The target was a LacI family DNA-binding transcriptional regulator from Bacillota.

Target sequence, possibly a single domain of the protein: MNIKERILISGFRQWEIAEVMGVSEFTLSRYLRRPDRMDPQVEKRIEKAMDELRAGEGVKNDKKNGCAK

Starting nanobody, numbered sequentially along the chain: QVQLVESGGGLVQAGGSLRLSCAASGYTSDNMLLGWFRQAPGKEREGVAAMWLSNGKPLYADSVKGRFTISRDKGKNTVYLQMDSLKPEDTATYYCAAIIDGPDGSFYRQWGQGTQVTVSS

A model of the two together, with the target as the first chain:
């Protein structure tokens, strides 16, 4: 699977990944237009963001209560 | 928009098998995945398996590789998830999902109503 396919089946929303990366959703969408031409450093940043989101899934479940956001 | 009709959930003993089906209607796209996500209580919804409708390429989550098989009917927008060697940790509500990949790099998910899969030890 390429990085876009991994995002598509992950269940993470674009805004969640963009937030962790410190970029806008527009910027993330632009990266995802050409996953086969993506800068390897951008791909690593996306992978790191997804790893951070997975590590926080237990913590995120607490945040999903909506009270802290 | 896509309409999704899913079926096949139930209660099964660990080591058992189930087969889910999902029919998509009302819309088709060259850049559409059709597949399955699941959500257990207190957990986020996660992808299980999906298939590109254009070429039939399957995608699998690492946790289900070798146990689950996604397939489709020839000439129809229906996918099946054969779930073998089921474990208690596979217990979840399983949602059929359509994922539409936009030309601008954005994507959208549409969800079915869900079917319960319960795997008893």
């Amino acid at each position: 699977m390429n990085i876009k396919e991994r995002i598509l089946i992950s269940g993470f929303r674009q805004w969640e990944i963009a937030e962790v990366m410190g970029v806008s959703e527009f910027t993330l969408s632009r990266y995802l237009r050409r996953p086969d031409r993506m800068d390897p450093q951008v791909e690593k940043r996306i992978e790191k963001a997804m790893d951070e989101l997975r590590a926080g899934e237990g913590v995120k479940n607490d945040k999903k209560n909506g009270c802290a956001k | 928009q896509v309409q999704l009709v899913e079926s096949g959930g139930g209660l099964v003993q660990a080591g058992g098998s189930l087969r889910l089906s999902c029919a998509a209607s009302g819309y088709t796209s060259d850049n559409m995945l059709l597949g399955w996500f699941r959500q257990a209580p207190g957990k986020e919804r996660e992808g299980v398996a999906a298939m590109w409708l254009s070429n039939g390429k399957p995608l699998y989550a690492d946790s289900v590789k070798g146990r689950f098989t996604i397939s489709r009917d020839k000439g129809k927008n229906t996918v099946y998830l054969q779930m073998d060697s089921l474990k208690p940790e596979d217990t979840a509500t399983y949602y059929c999902a359509a994922i539409i990949d936009g030309p601008d790099g954005s994507f959208y998910r549409q969800w079915g109503q869900g079917t319960q899969v319960t795997v008893s030890s």

Nothing here was measured experimentally, and all structures and effects on binding were computational predictions.

In the first trial, L33F/L59A/G102S was predicted to strongly destabilize the complex. In the starting design, binder L33 (CDR1) lay against target L8, L59 (CDR2) rested on target M1 and E5, and G102 (CDR3) grazed target K4. The variant could not be placed reliably on the target, so no single replacement could be blamed. The starting design remained the parent.

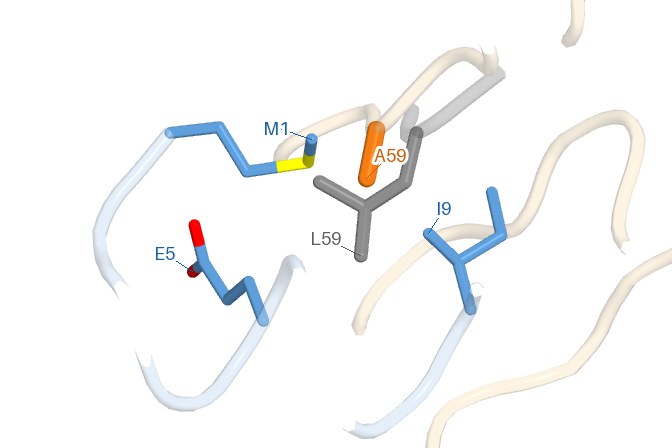
L59A near target M1, E5 and I9, with the old side chain in gray, the new one in orange and target residues in blue. In every panel, a dashed line is a polar contact in that particular model; the text follows the consensus of the predictions, so the two can differ.

W52Y, in CDR2, was computed to be about neutral. Tyrosine kept the tryptophan's hydrogen bond and packing with target E5, as might be expected of another aromatic hydrogen-bond donor. Both this position and binder L33 lost their packing against target L8, at no apparent cost. The parent was unchanged.

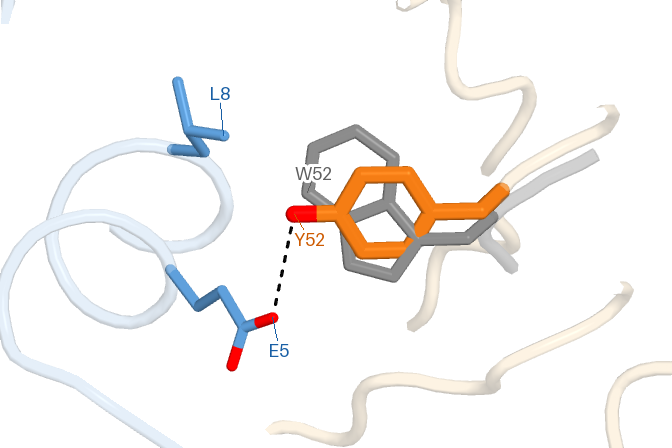
W52Y with target E5 and L8.

The combination W52Y/G102D/F107W was predicted to stabilize the complex and became the parent. In CDR3, F107 had contacted target I7, L8 and Q14. Tryptophan kept these, also reached target K4, R13, I17, L28 and L32, and hydrogen-bonded to the backbone of target F12. Y52 only skimmed target E5 and L8, and D102, like the glycine before it, hardly met target K4. The larger ring with its NH donor was a plausible source of the gain, but this trial did not isolate it.

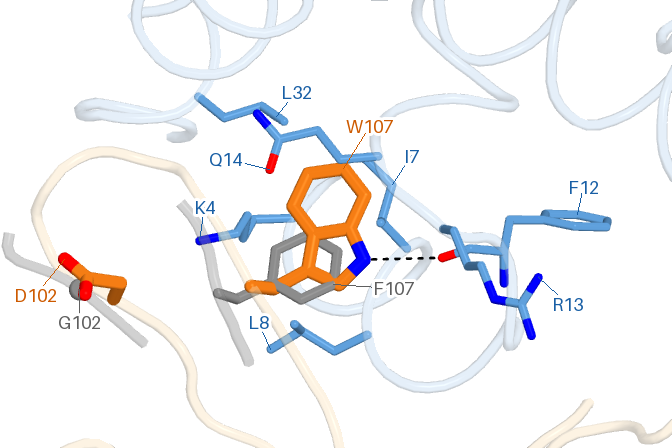
F107W and G102D with target K4, I7, L8, F12, R13, Q14 and L32.

W107Q was computed to be highly unfavorable and was dropped. Of the broad surface that tryptophan had covered, glutamine reached only target L8 and Q14, and the bond to the target F12 backbone disappeared. A flexible, polar side chain was probably a poor match for the hydrophobic patch formed by target I7, I17, L28 and L32.

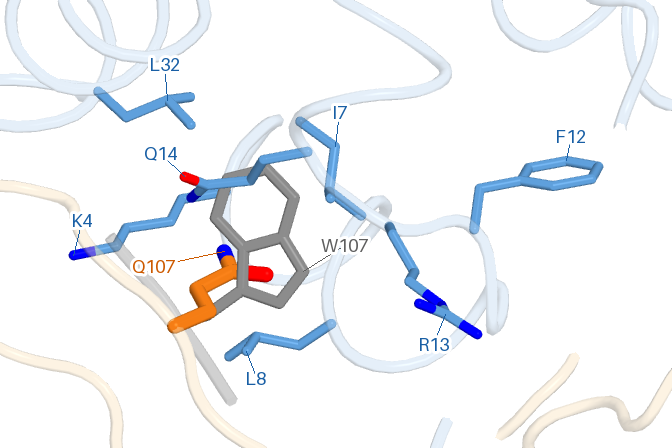
W107Q with target K4, I7, L8, F12, R13, Q14 and L32.

The next replacement, S106T in CDR3, left predicted stability essentially unchanged. Threonine made the same backbone hydrogen bond to target K4 as serine, and its extra methyl group found no new partner. Nearby backbone bonds shifted without net benefit, and the parent kept serine.

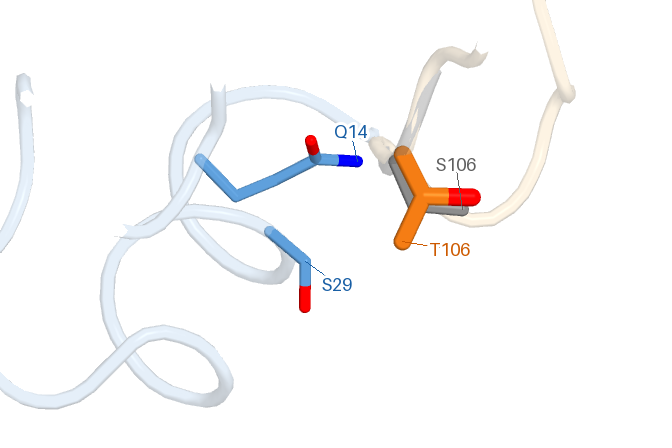
S106T beside target Q14 and S29.

L59K was predicted to destabilize the complex severely. The lysine still touched target M1 and formed a salt bridge with target E5, where leucine had simply packed. However, binder K57 lost its own salt bridge to that glutamate. The new charge seemed to displace an existing pair while giving up hydrophobic packing, and leucine was retained.

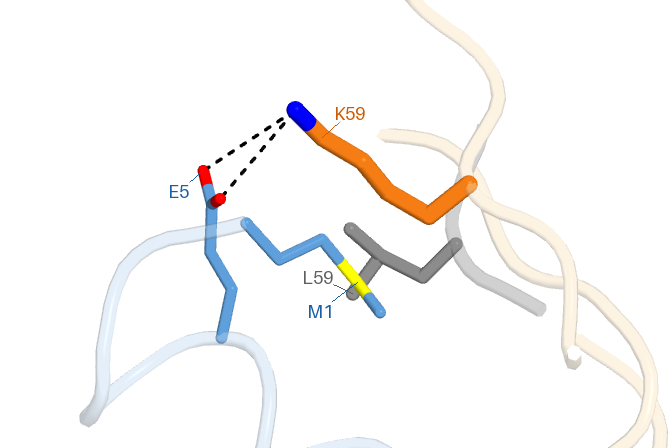
L59K with target M1 and E5.

For P103G/S106L/W107F, all in CDR3, the computed effect was very unfavorable. Phenylalanine at 107 packed only against target L8 and traded the bond to target F12 for a backbone bond to target Q14. L106 touched target S29 but lacked serine's backbone bond to target K4, while position 103 stayed marginal to target R33. The smaller ring and a more flexible loop could both have contributed. None of the three was kept.

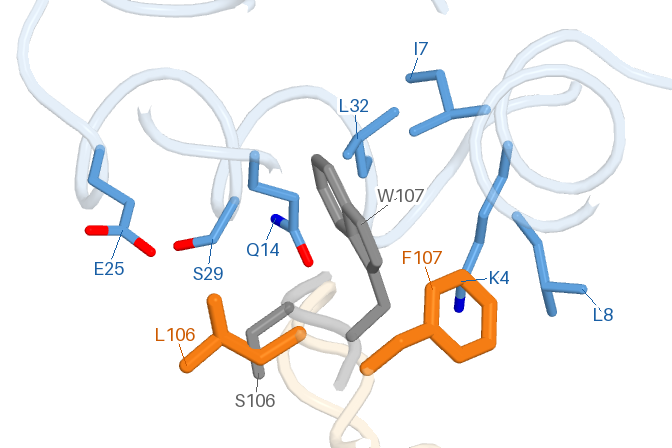
W107F and S106L with target K4, I7, L8, Q14, E25, S29 and L32.

L33R was also predicted to be strongly destabilizing, and was discarded. The parent's leucine made only slight contact with target L8, and the variant gave no trustworthy binding arrangement to inspect. A long, charged side chain may have been hard to accommodate beside that nonpolar residue, or may have disturbed the nanobody's own loops.

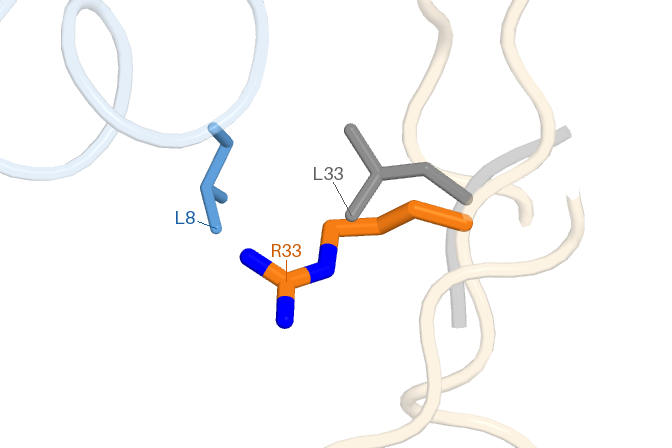
L33R near target L8, with the variant superimposed on the parent's pose.

S106Y was computed to be favorable and was carried into the parent. Tyrosine preserved the backbone bond to target K4, added packing against target Q14 and S29, and hydrogen-bonded to S29. Nearby, binder D102 and W107 gained backbone bonds to target K4 and Q14 respectively, while binder G105 and W107 lost contacts with K4. A ring bearing a hydroxyl appeared well suited to this polar surface, which serine and threonine had been too short to cover.

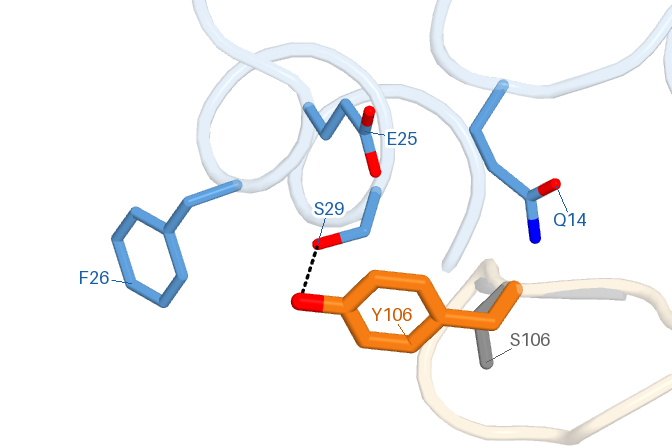
S106Y with target Q14, E25, F26 and S29.

With N31D, in CDR1, predicted stability stayed about the same. Neither asparagine nor aspartate made a lasting contact with the target, so the added negative charge had no evident partner. The replacement was not adopted.

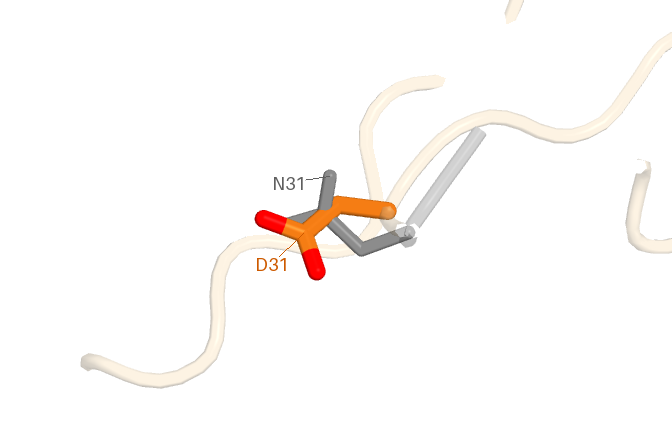
N31D, with no target residue close enough to be drawn.

Y106M was predicted to destabilize the complex markedly, and tyrosine stayed. Methionine only brushed target K4, Q14 and S29, without the tyrosine's hydrogen bonds. The neighboring binder W107 also lost its bond to the target F12 backbone and its contact with target R13. This suggested that the ring at 106 helped seat the loop, a job that a flexible side chain did poorly.

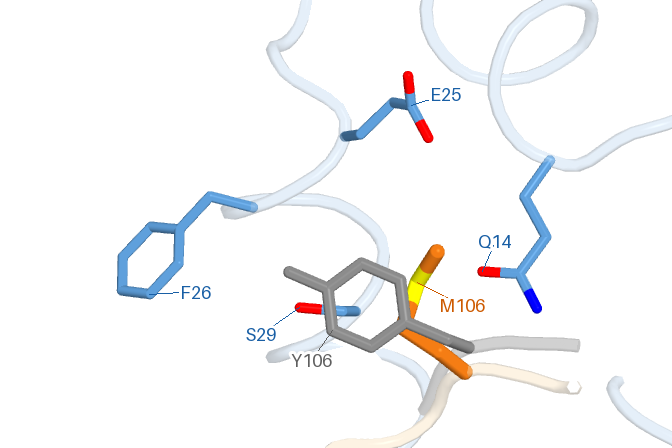
Y106M with target Q14, E25, F26 and S29.

A50W, in CDR2, was computed to be highly unfavorable. Alanine had scarcely reached target I9, and tryptophan packed against it. At the same time, binder L33 came away from target L8 and binder W107 from target L28. The added bulk may have pushed the partners out of their best fit, so the parent kept alanine.

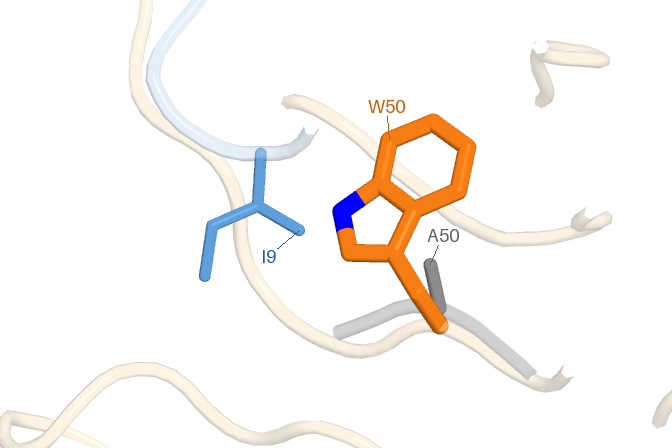
A50W next to target I9.

The CDR3 replacement P103S was predicted to be destabilizing and was set aside. Both residues made only glancing contact with target R33, and the one change elsewhere was added packing of binder W107 against target K4. The contacts did not explain the result, although proline may have helped by restricting the loop's shape.

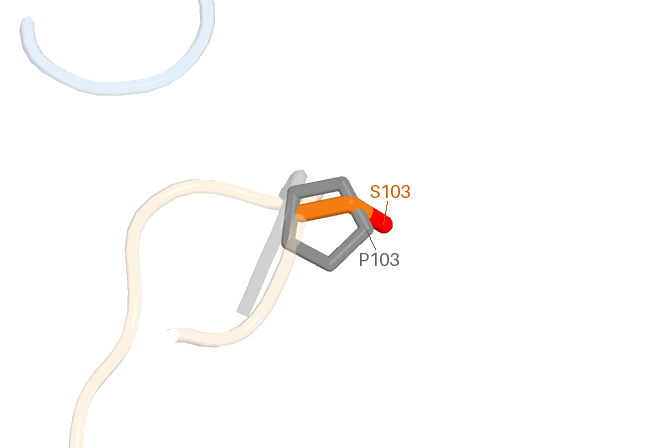
P103S, with no target residue near enough to be shown.

L59F was computed to be unfavorable. Phenylalanine kept the leucine's contacts with target M1 and E5 and extended to target I9. Over in CDR3, binder D102 and Y106 lost their backbone bonds to target K4, while G105 gained one to target Q14. The larger side chain possibly shifted the nanobody on the target, and leucine again stayed.

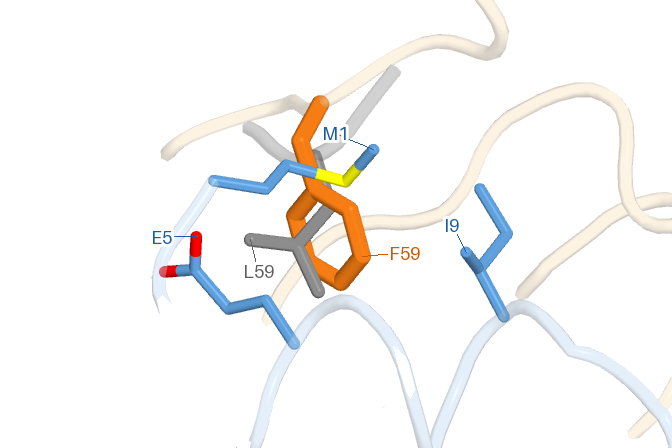
L59F with target M1, E5 and I9.

Y106V was predicted to cause a large loss of stability and was rejected. Valine made a backbone bond to target S29 but lost the packing against target Q14 and S29 and the bond to target K4. Binder L33 and D101 also lost contact with target L8. A short, branched hydrophobe apparently could not replace the reach and polarity of tyrosine.

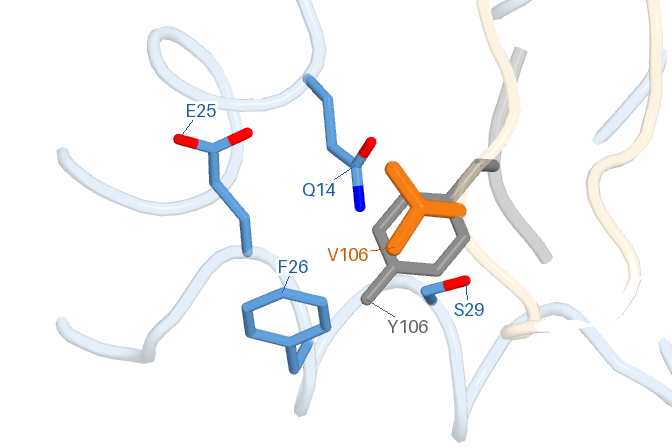
Y106V with target Q14, E25, F26 and S29.

Together, Y106S/W107F/R109Y were computed to be unfavorable, and the parent stood. Serine made only faint contact with target Q14 and S29. Phenylalanine kept much of the tryptophan's packing but lost target I17, L28 and the F12 backbone bond. At 109, in CDR3, tyrosine retained arginine's bonds to the backbone of target I7, L8 and G11, lost the one to F12 and added packing against L8. The separate effects could not be told apart.

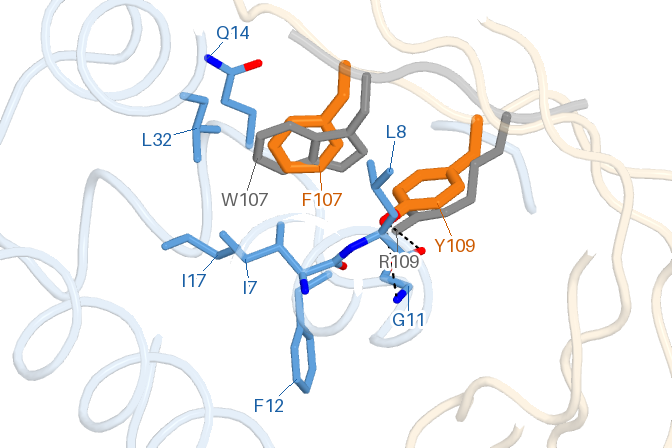
W107F and R109Y with target I7, L8, G11, F12, Q14, I17 and L32.

W107I was predicted to destabilize the complex and was not kept. Isoleucine held on to target I7 and L8 and to the backbone bond with target Q14. It missed target I17, L28 and L32 and had no side-chain donor for the target F12 backbone. Hydrophobic character alone seemed insufficient without the size of the indole ring.

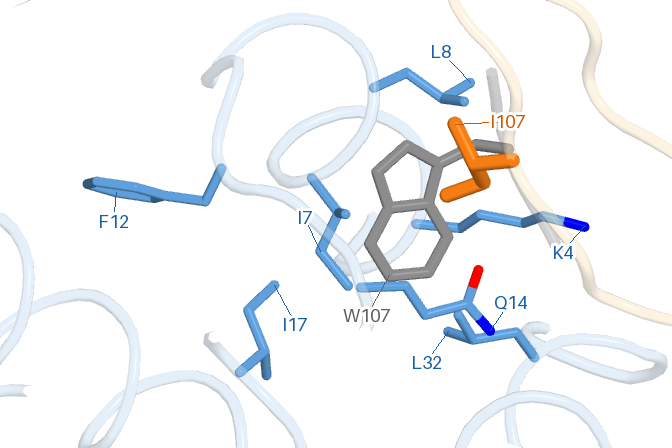
W107I with target K4, I7, L8, F12, Q14, I17 and L32.

On its own, R109Y was computed to be favorable, and it entered the parent. Like arginine, tyrosine hydrogen-bonded to the backbone of target I7, L8 and G11 and lay against G11. It gave up the bond to target F12 but gained packing against target L8. Because the polar partners were backbone atoms, a hydroxyl could apparently serve without a positive charge, while the ring added nonpolar contact. The earlier loss with Y106S/W107F/R109Y therefore probably came from the other replacements.

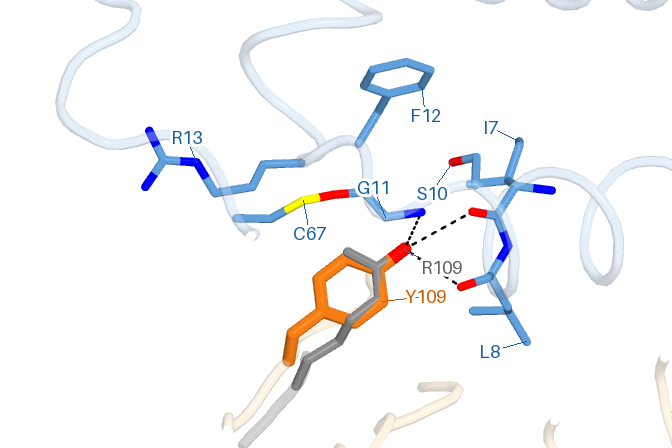
R109Y with target I7, L8, S10, G11, F12 and R13.

W107V was predicted to destabilize the complex strongly, leaving the parent as it was. Valine packed only against target L8 and made a backbone bond to target Q14, abandoning the rest of the tryptophan's site. Binder D102 and D104 lost backbone bonds to target K4 and R30, and binder Y106 lost its packing against Q14. With so small a side chain at 107, the surrounding loop seemed to lose its hold as well.

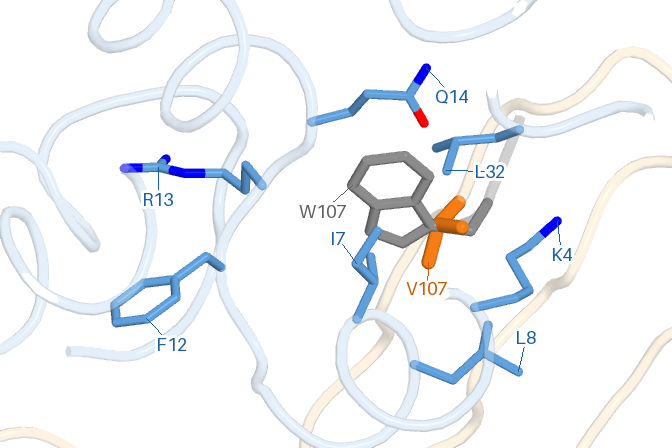
W107V with target K4, I7, L8, F12, R13, Q14 and L32.

The best design overall carried W52Y/G102D/S106Y/F107W/R109Y. Its complex was predicted to be far more stable than that of the starting design, and its interface was modelled with confidence.

Final nanobody: QVQLVESGGGLVQAGGSLRLSCAASGYTSDNMLLGWFRQAPGKEREGVAAMYLSNGKPLYADSVKGRFTISRDKGKNTVYLQMDSLKPEDTATYYCAAIIDDPDGYWYYQWGQGTQVTVSS

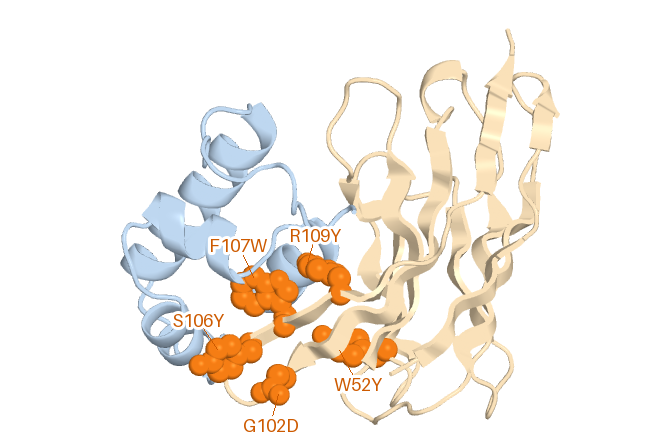
The whole final complex, with the target in pale blue, the binder in pale orange and side chains that differ from the start as orange spheres.

The predictions favored an interface carried mainly by aromatic residues in CDR3. Binder position 107 did best as tryptophan, which spanned target I7, L8, I17, L28 and L32 and hydrogen-bonded to the target F12 backbone. Position 106 favored tyrosine, which offered both packing and a hydrogen bond at the polar surface around target Q14 and S29. Position 109 preferred tyrosine to arginine, pairing backbone hydrogen bonds with contact against target L8.

Around this core, the modelled complex kept salt bridges from binder D101 to target K4 and from binder K57 to target E5. Binder I99 lay against target L8, while framework F37 and G47 held target I9 through packing and a backbone bond. These positions were never varied, so their preferences remained untested. Leucine was the best residue tried at binder position 59, and proline was preferred to serine at 103. The Y52 and D102 replacements arrived alongside W107 and had no demonstrated benefit of their own.

The predictions argued against smaller side chains at binder position 107 and against methionine or valine at 106. They also disfavored arginine at 33, a lysine at 59 competing for target E5, and bulky aromatics at 50 or 59, where new contact with target I9 came with losses elsewhere in the interface.